The starting design is a 118-residue nanobody directed at Alba, a DNA/RNA-binding protein from Methanosarcinales. Modelled together, the two do not settle into any arrangement that can be trusted.

The target sequence is: MTPETSDVDTANQTNESDDNSVFVGKKSVMDYVMAIMAQFNKGTDDVVVKARGHAISRAVDAVEVTRNRYLPDIQVNDIKIGTEEMEGKRGDMVNVSWIELFLSRQ

The starting nanobody is: QWQLVESGGGLVQAGGSLRLSCTASGFTISGYVNGWYRQTAGNEREWVAFIFTTDIPGYADSVKGRFTISRDNAKNTVYLQMNSLKPEDTAVYYCAAVESGPEPRLHWGQGTPVTVSS

In silico complex, binder last:
Amino acid sequence: MTPETSDVDTANQTNESDDNSVFVGKKSVMDYVMAIMAQFNKGTDDVVVKARGHAISRAVDAVEVTRNRYLPDIQVNDIKIGTEEMEGKRGDMVNVSWIELFLSRQ
Amino acid sequence: QWQLVESGGGLVQAGGSLRLSCTASGFTISGYVNGWYRQTAGNEREWVAFIFTTDIPGYADSVKGRFTISRDNAKNTVYLQMNSLKPEDTAVYYCAAVESGPEPRLHWGQGTPVTVSS
């Protein structure tokens, strides 16, 4: 749910909004731990943590810190991995690995 | 509009204490995970502490046992009690609130400077 301007009709979330995901990029591990916890804090029972390429290790770190140190009730129910073809910086197509970690509160 | 305003910083001798406050307006602070970060000149902001809506706290290793985060929902305010201060705690301290979503967004205050002299 992204309120852009005060005048627009926002989806206010019912769907939007990427609902219950966290995309891991280049911020610190603790920023993503806080983001995962924020998703659970708003009442959802399921969170998907997603990352590509070099961010994959950081995503696994964030999930493990969250469940081992802060929210021990969380389980990793499934992990999916794969490859996506994307346009690289020079305009060539490159293959990038990705991960999705499916978390739930028990 | 969301605002976070920090206060309580200042100059203090090593071994002393300060209590920082962060008051929210435009939203209810207890609905978010709140944190404190700090920044020294020339460096990126460093996470210090967070507190969940369930009041579960977390701390960076460098401050465990010396700093305590807490929240007063009636005042819409988060606190950071800093005890046994050391010169390396000198920094500008920023309050943050984490907006949930797939791209995590931290909303920041303007910061309150803390100087710990030897």
């Amino acid at each position: 749910m992204t309120p852009e301007t005060s005048d627009v009709d926002t989806a206010n979330q019912t769907n939007e909004s990427d609902d219950n995901s966290v995309f891991v990029g280049k911020k610190s591990v603790m920023d993503y731990v806080m983001a995962i916890m924020a998703q659970f804090n708003k009442g959802t029972d399921d969170v998907v943590v997603k990352a590509r390429g070099h961010a994959i290790s950081r995503a696994v770190d964030a999930v493990e810190v969250t469940r081992n140190r802060y929210l021990p009730d969380i389980q990793v129910n499934d992990i999916k991995i794969g490859t996506e073809e994307m346009e690289g910086k020079r305009g060539d197509m490159v293959n990038v690995s990705w991960i999705e970690l499916f978390l739930s509160r028990q | 509009q969301w605002q976070l305003v920090e206060s309580g910083g200042g100059l203090v001798q090593a071994g002393g204490s300060l209590r920082l406050s962060c008051t929210a307006s435009g939203f209810t602070i207890s609905g978010y995970v709140n944190g404190w970060y700090r920044q020294t000149a020339g460096n990126e902001r460093e996470w210090v502490a967070f507190i969940f809506t369930t009041d579960i706290p977390g701390y960076a290793d460098s401050v465990k046992g010396r700093f305590t985060i807490s929240r007063d929902n009636a005042k819409n305010t988060v606190y950071l009690q800093m005890n046994s201060l050391k010169p390396e705690d000198t920094a500008v301290y920023y309050c943050a609130a984490v907006e949930s979503g797939p791209e995590p967004r931290l909303h920041w205050g303007q910061g309150t400077p803390v100087t710990v002299s030897s």

Every structure and every change in binding described here is a computed prediction rather than a measurement. Each variant carries one substitution and is compared with the running best, which at first is the starting design. Residues are numbered sequentially along each chain, not by an antibody convention.

## Variant 1: Y32G

With Y32G, the modelled complex seems more loosely bound. The substitution strips an aromatic ring from the binder's CDR1 and frees its backbone, which may make the loop less orderly. Neither version has a dependable placement, so no particular contact can be blamed.

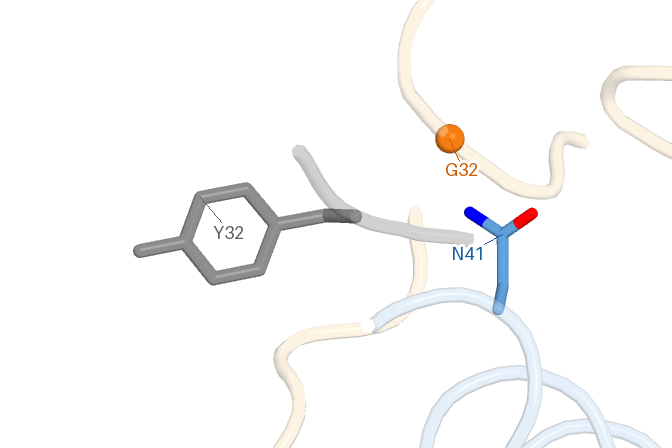
Y32G near target Asn41, with the old side chain in gray, the new one in orange and the target in blue. The close-ups each come from a single predicted structure, whose polar contacts are dashed; only those that persist from model to model count as bonds in the text.

## Variant 2: P104K

Introduce P104K and what you get is a predicted decline in binding. Proline restricts the backbone of CDR3, whereas lysine is flexible and positively charged. Losing that restraint could be costly, though the docking is too uncertain to show it.

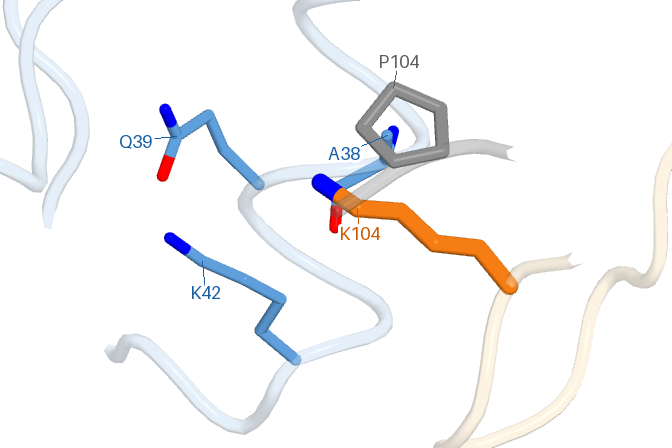
P104K with target Ala38, Gln39 and Lys42, the old binder laid onto the new pose.

## Variant 3: P104Q

As for P104Q, this binder is expected to hold the target more loosely. Again there are no reliable contacts to compare. Since neutral glutamine and charged lysine both fall short, the likelier cause is the removal of proline itself.

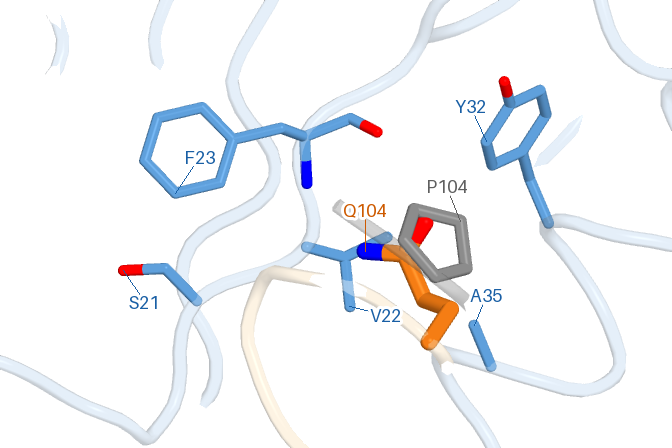
P104Q with target Ser21, Val22, Phe23, Tyr32 and Ala35.

## Variant 4: V98K

With V98K, the predicted association is weaker. A compact hydrophobic side chain near the start of CDR3 becomes long and charged. Such a charge is expensive to bury, but with the orientation unresolved that explanation is only a possibility.

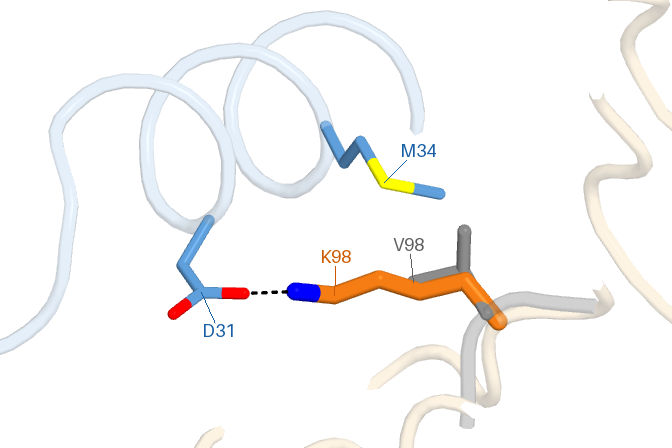
V98K with target Asp31 and Met34, the old binder laid onto the new pose.

## Variant 5: G35K

Introduce G35K and computed binding declines. Glycine fits where no other residue can, so lysine may crowd this end of CDR1. The binder still has no settled position from which to check.

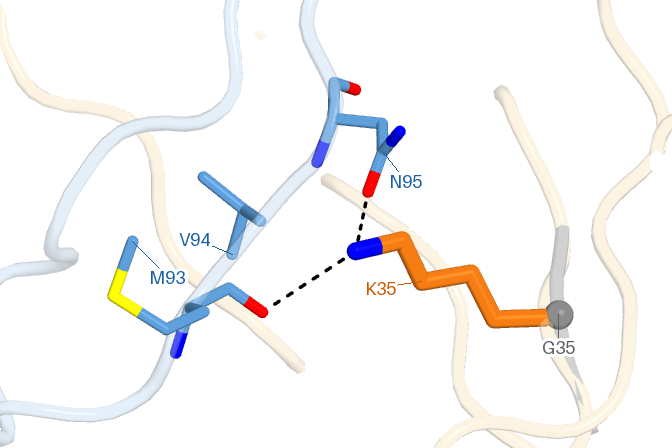
G35K with target Met93, Val94 and Asn95, the old binder laid onto the new pose.

## Variant 6: G101Y

The G101Y binder is predicted to grip the target more loosely. Tyrosine offers a large packing surface, yet no credible interface emerges. Perhaps CDR3 needs a bend here that glycine makes more easily.

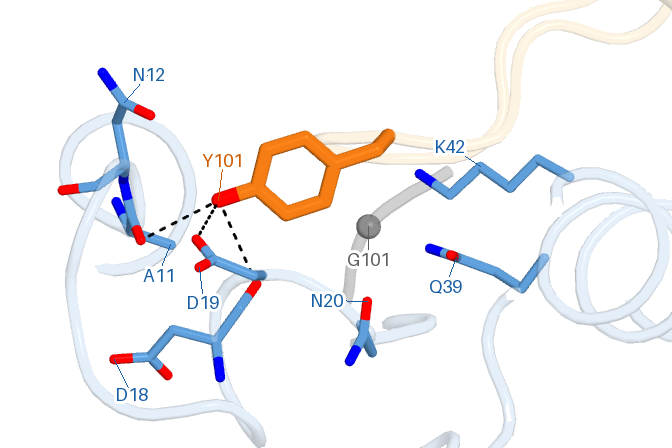
G101Y among target residues including Asp19, Asn20, Gln39 and Lys42.

## Variant 7: S100F

With S100F, the modelled complex looks less tightly bound. A small polar residue in CDR3 becomes a bulky aromatic one, and the placement stays uncertain, so contacts cannot explain the loss. The starting design is still the running best.

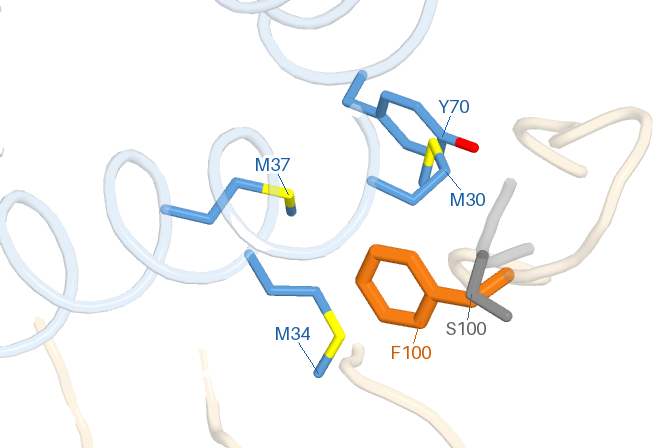
S100F with target Met30, Met34, Met37 and Tyr70, the old binder laid onto the new pose.

## Variant 8: N34I

Introduce N34I and the result is an improvement in predicted binding. The binder now takes up an interpretable position, although its new Ile34 makes no consistent contact with the target. The benefit is presumably indirect: a hydrophobic side chain may pack within the nanobody better than polar asparagine and so steady CDR1. N34I is carried forward.

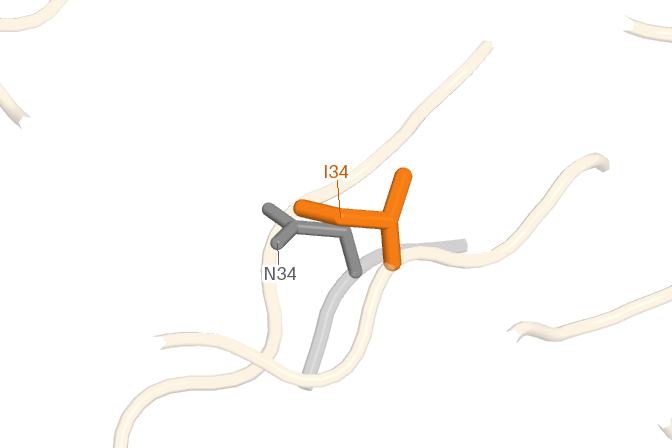
N34I, with no target residue close enough to be drawn.

## Variant 9: P57T

With P57T added, the binder is predicted to hold the target far more tightly. Both proline and threonine at this CDR2 position only graze target Tyr70, so the local contact does not explain the gain.

Elsewhere, binder Ser100 comes to rest against target Gln39, while binder Pro104 loses a backbone hydrogen bond to target Lys27. Removing proline's constraint may let CDR2 and the adjoining strand adopt a more suitable shape. The running best becomes N34I/P57T.

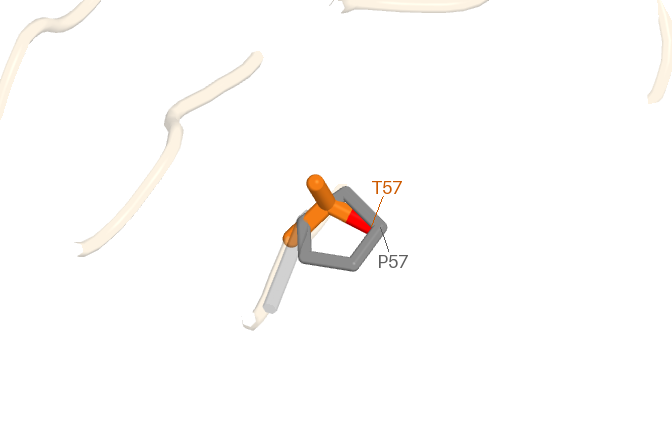
P57T, the old binder laid onto the new pose, with no target residue close enough to be drawn.

## Variant 10: F50L

With F50L, the computed complex seems much more loosely bound. Phe50 in CDR2 lies against target Met30, Met34, Met37 and Tyr70, a largely hydrophobic patch on the helices. Leucine keeps only target Met37 and Tyr70, and binder Trp47 also loses its contact with target Met34.

Hydrophobicity alone thus appears insufficient. Flexible methionine side chains fit well around a flat aromatic ring, and the smaller leucine probably cannot span the patch. Phe50 stays.

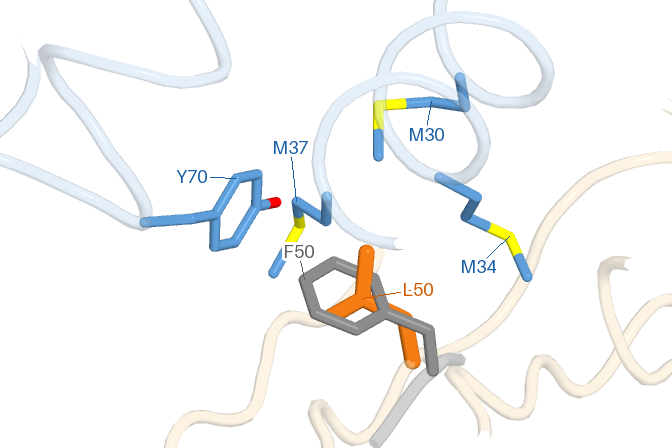
F50L with target Met30, Met34, Met37 and Tyr70.

## Variant 11: V33F

Introduce V33F and predicted binding improves. In CDR1, phenylalanine meets the same target residues as valine did, Met34, Met37 and Ala38, but its ring plausibly covers them more fully.

The binder also shifts. Its Pro104 now touches target Val22 and regains the backbone hydrogen bond to target Lys27, against which binder Leu106 also settles. In exchange, binder Gly31 loses a backbone hydrogen bond to target Asn41, and binder Tyr37 and Trp47 part from target Met34. The gain may reflect this whole rearrangement. The running best becomes N34I/P57T/V33F.

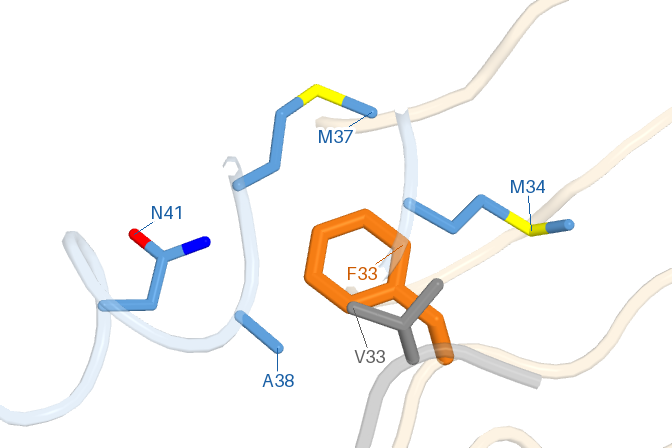
V33F with target Met34, Met37, Ala38 and Asn41.

## Variant 12: S100A

As for S100A, it is expected to bind about as well as the running best. Binder Ser100 only brushes target Ala38 and Lys42, while alanine sits against Ala38. The serine hydroxyl therefore seems to contribute little, and the small nonpolar contact brings no clear advantage. Serine is retained.

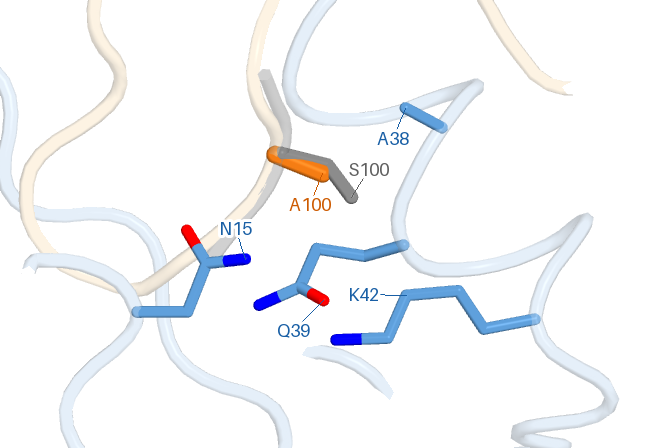
S100A with target Asn15, Ala38, Gln39 and Lys42, the old binder laid onto the new pose.

## Variant 13: T53A

With T53A, the modelled complex seems looser. Neither residue touches the target consistently, so the interface offers no explanation. Threonine's branched, hydrogen-bonding side chain may help shape CDR2, and it is kept.

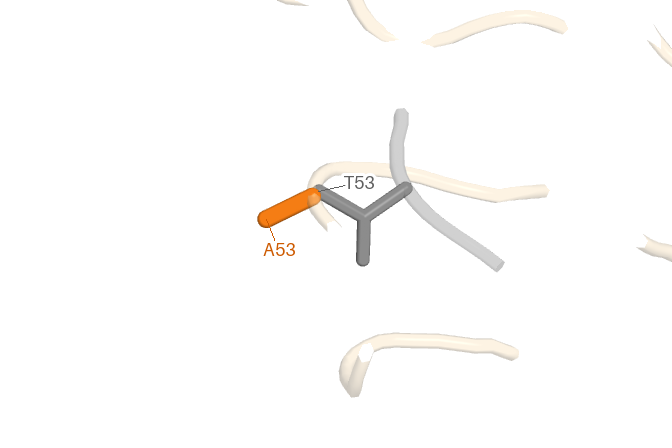
T53A, with no target residue close enough to be drawn.

## Variant 14: F33W

Introduce F33W and you get a steep decline in predicted binding. Binder Phe33 rests on target Met34, Met37 and Ala38, but with tryptophan the nanobody can no longer be placed reliably. Taken together, the residues tried here suggest an optimum in size: valine underfills the space, phenylalanine fits, and tryptophan's double ring is too large or differently shaped. Phe33 stays.

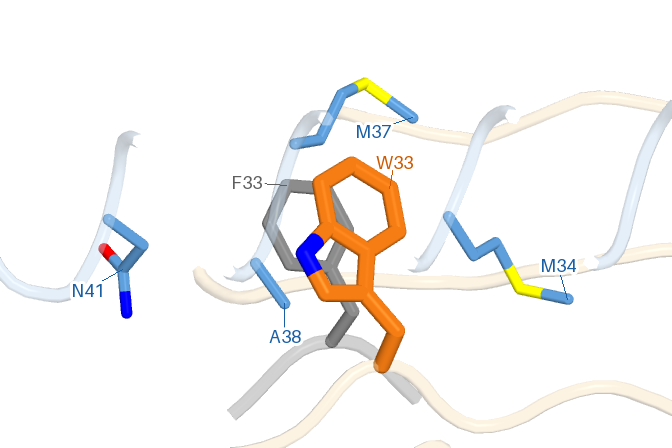
F33W with target Met34, Met37, Ala38 and Asn41.

## Variant 15: F50E

The F50E binder is computed to hold the target far more loosely. The packing of binder Phe50 against target Met30, Met34, Met37 and Tyr70 gives way to an uncertain docking. Glutamate lacks the ring, as leucine does, and would probably also pay to bury a negative charge among methionines. The substitution is dropped.

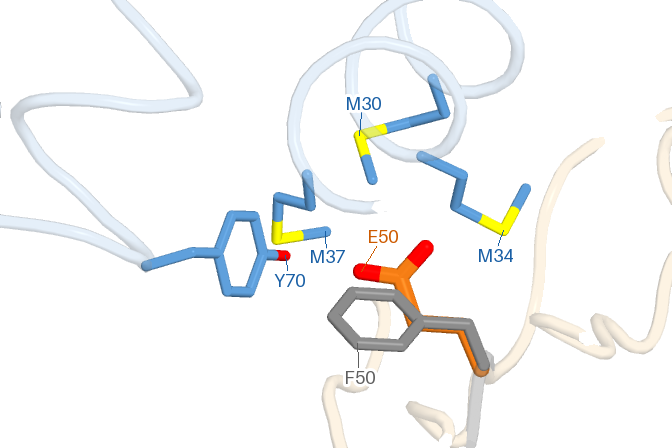
F50E with target Met30, Met34, Met37 and Tyr70, the variant laid onto the earlier design's pose.

## Variant 16: S100E

With S100E, the predicted complex is much more loosely bound. Where serine lightly touches target Ala38 and Lys42, glutamate leaves the binder without a well-defined position. A salt bridge to that lysine might look attractive, but a nearby opposite charge does not guarantee suitable geometry. Since alanine is tolerated and phenylalanine fares worse in the starting design, this position probably needs a small residue. Ser100 stays.

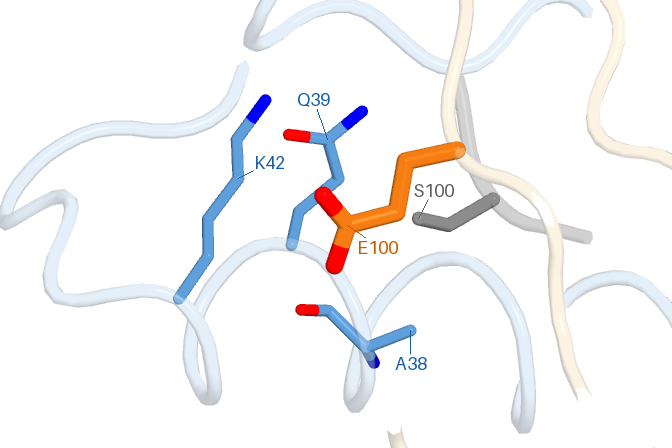
S100E with target Ala38, Gln39 and Lys42.

## The overall best design

The best design is V33F/N34I/P57T. It is predicted to bind far better than the starting design, though its modelled interface carries only moderate confidence.

Its sequence is: QWQLVESGGGLVQAGGSLRLSCTASGFTISGYFIGWYRQTAGNEREWVAFIFTTDITGYADSVKGRFTISRDNAKNTVYLQMNSLKPEDTAVYYCAAVESGPEPRLHWGQGTPVTVSS

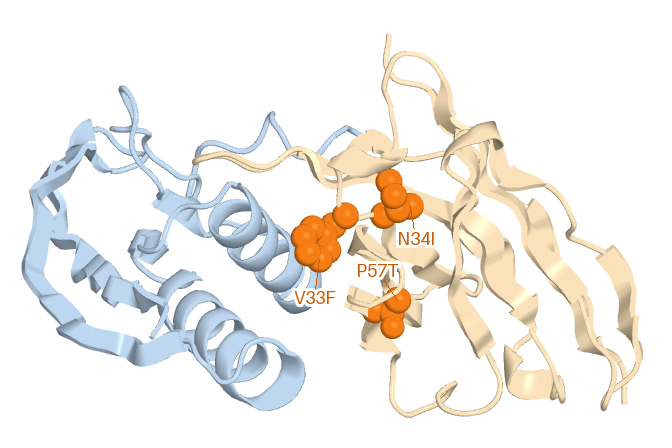
The whole final complex, with the target in pale blue, the binder in pale orange and the V33F/N34I/P57T side chains as orange spheres.

## What this target wants from a binder

The predictions favor aromatic coverage of Alba's methionine-rich helical face. Binder Phe33 covers target Met34, Met37 and Ala38, while binder Phe50 spans target Met30, Met34, Met37 and Tyr70. Around them, binder Trp47 meets target Met30, binder Val98 meets target Met34 and Ala35, and binder Phe52 meets target Asn41.

CDR3 extends the interface. Its Pro102 forms a backbone-to-backbone hydrogen bond with target Phe23, and its Pro104 lies against target Val22, Tyr32 and Ala35 while hydrogen-bonding through its backbone to target Lys27. Binder Arg105 touches target Glu4, and binder Leu106 touches target Lys27 and Asp31. In the framework, Tyr37 hydrogen-bonds to target Asp31, and Asp61 forms a salt bridge with target Arg69, although binder Lys64 puts a like charge near that arginine. No variant tests these framework residues.

The predictions also favor binder Ile34, Thr53 and Thr57, which have little or no target contact and may support the loops, along with serine or alanine at position 100. They argue against leucine or glutamate at binder position 50, tryptophan at 33, and bulk or negative charge at 100. More tentatively, because the evidence comes from uncertain poses, they favor leaving binder Tyr32, Gly35, Val98, Gly101 and Pro104 in place.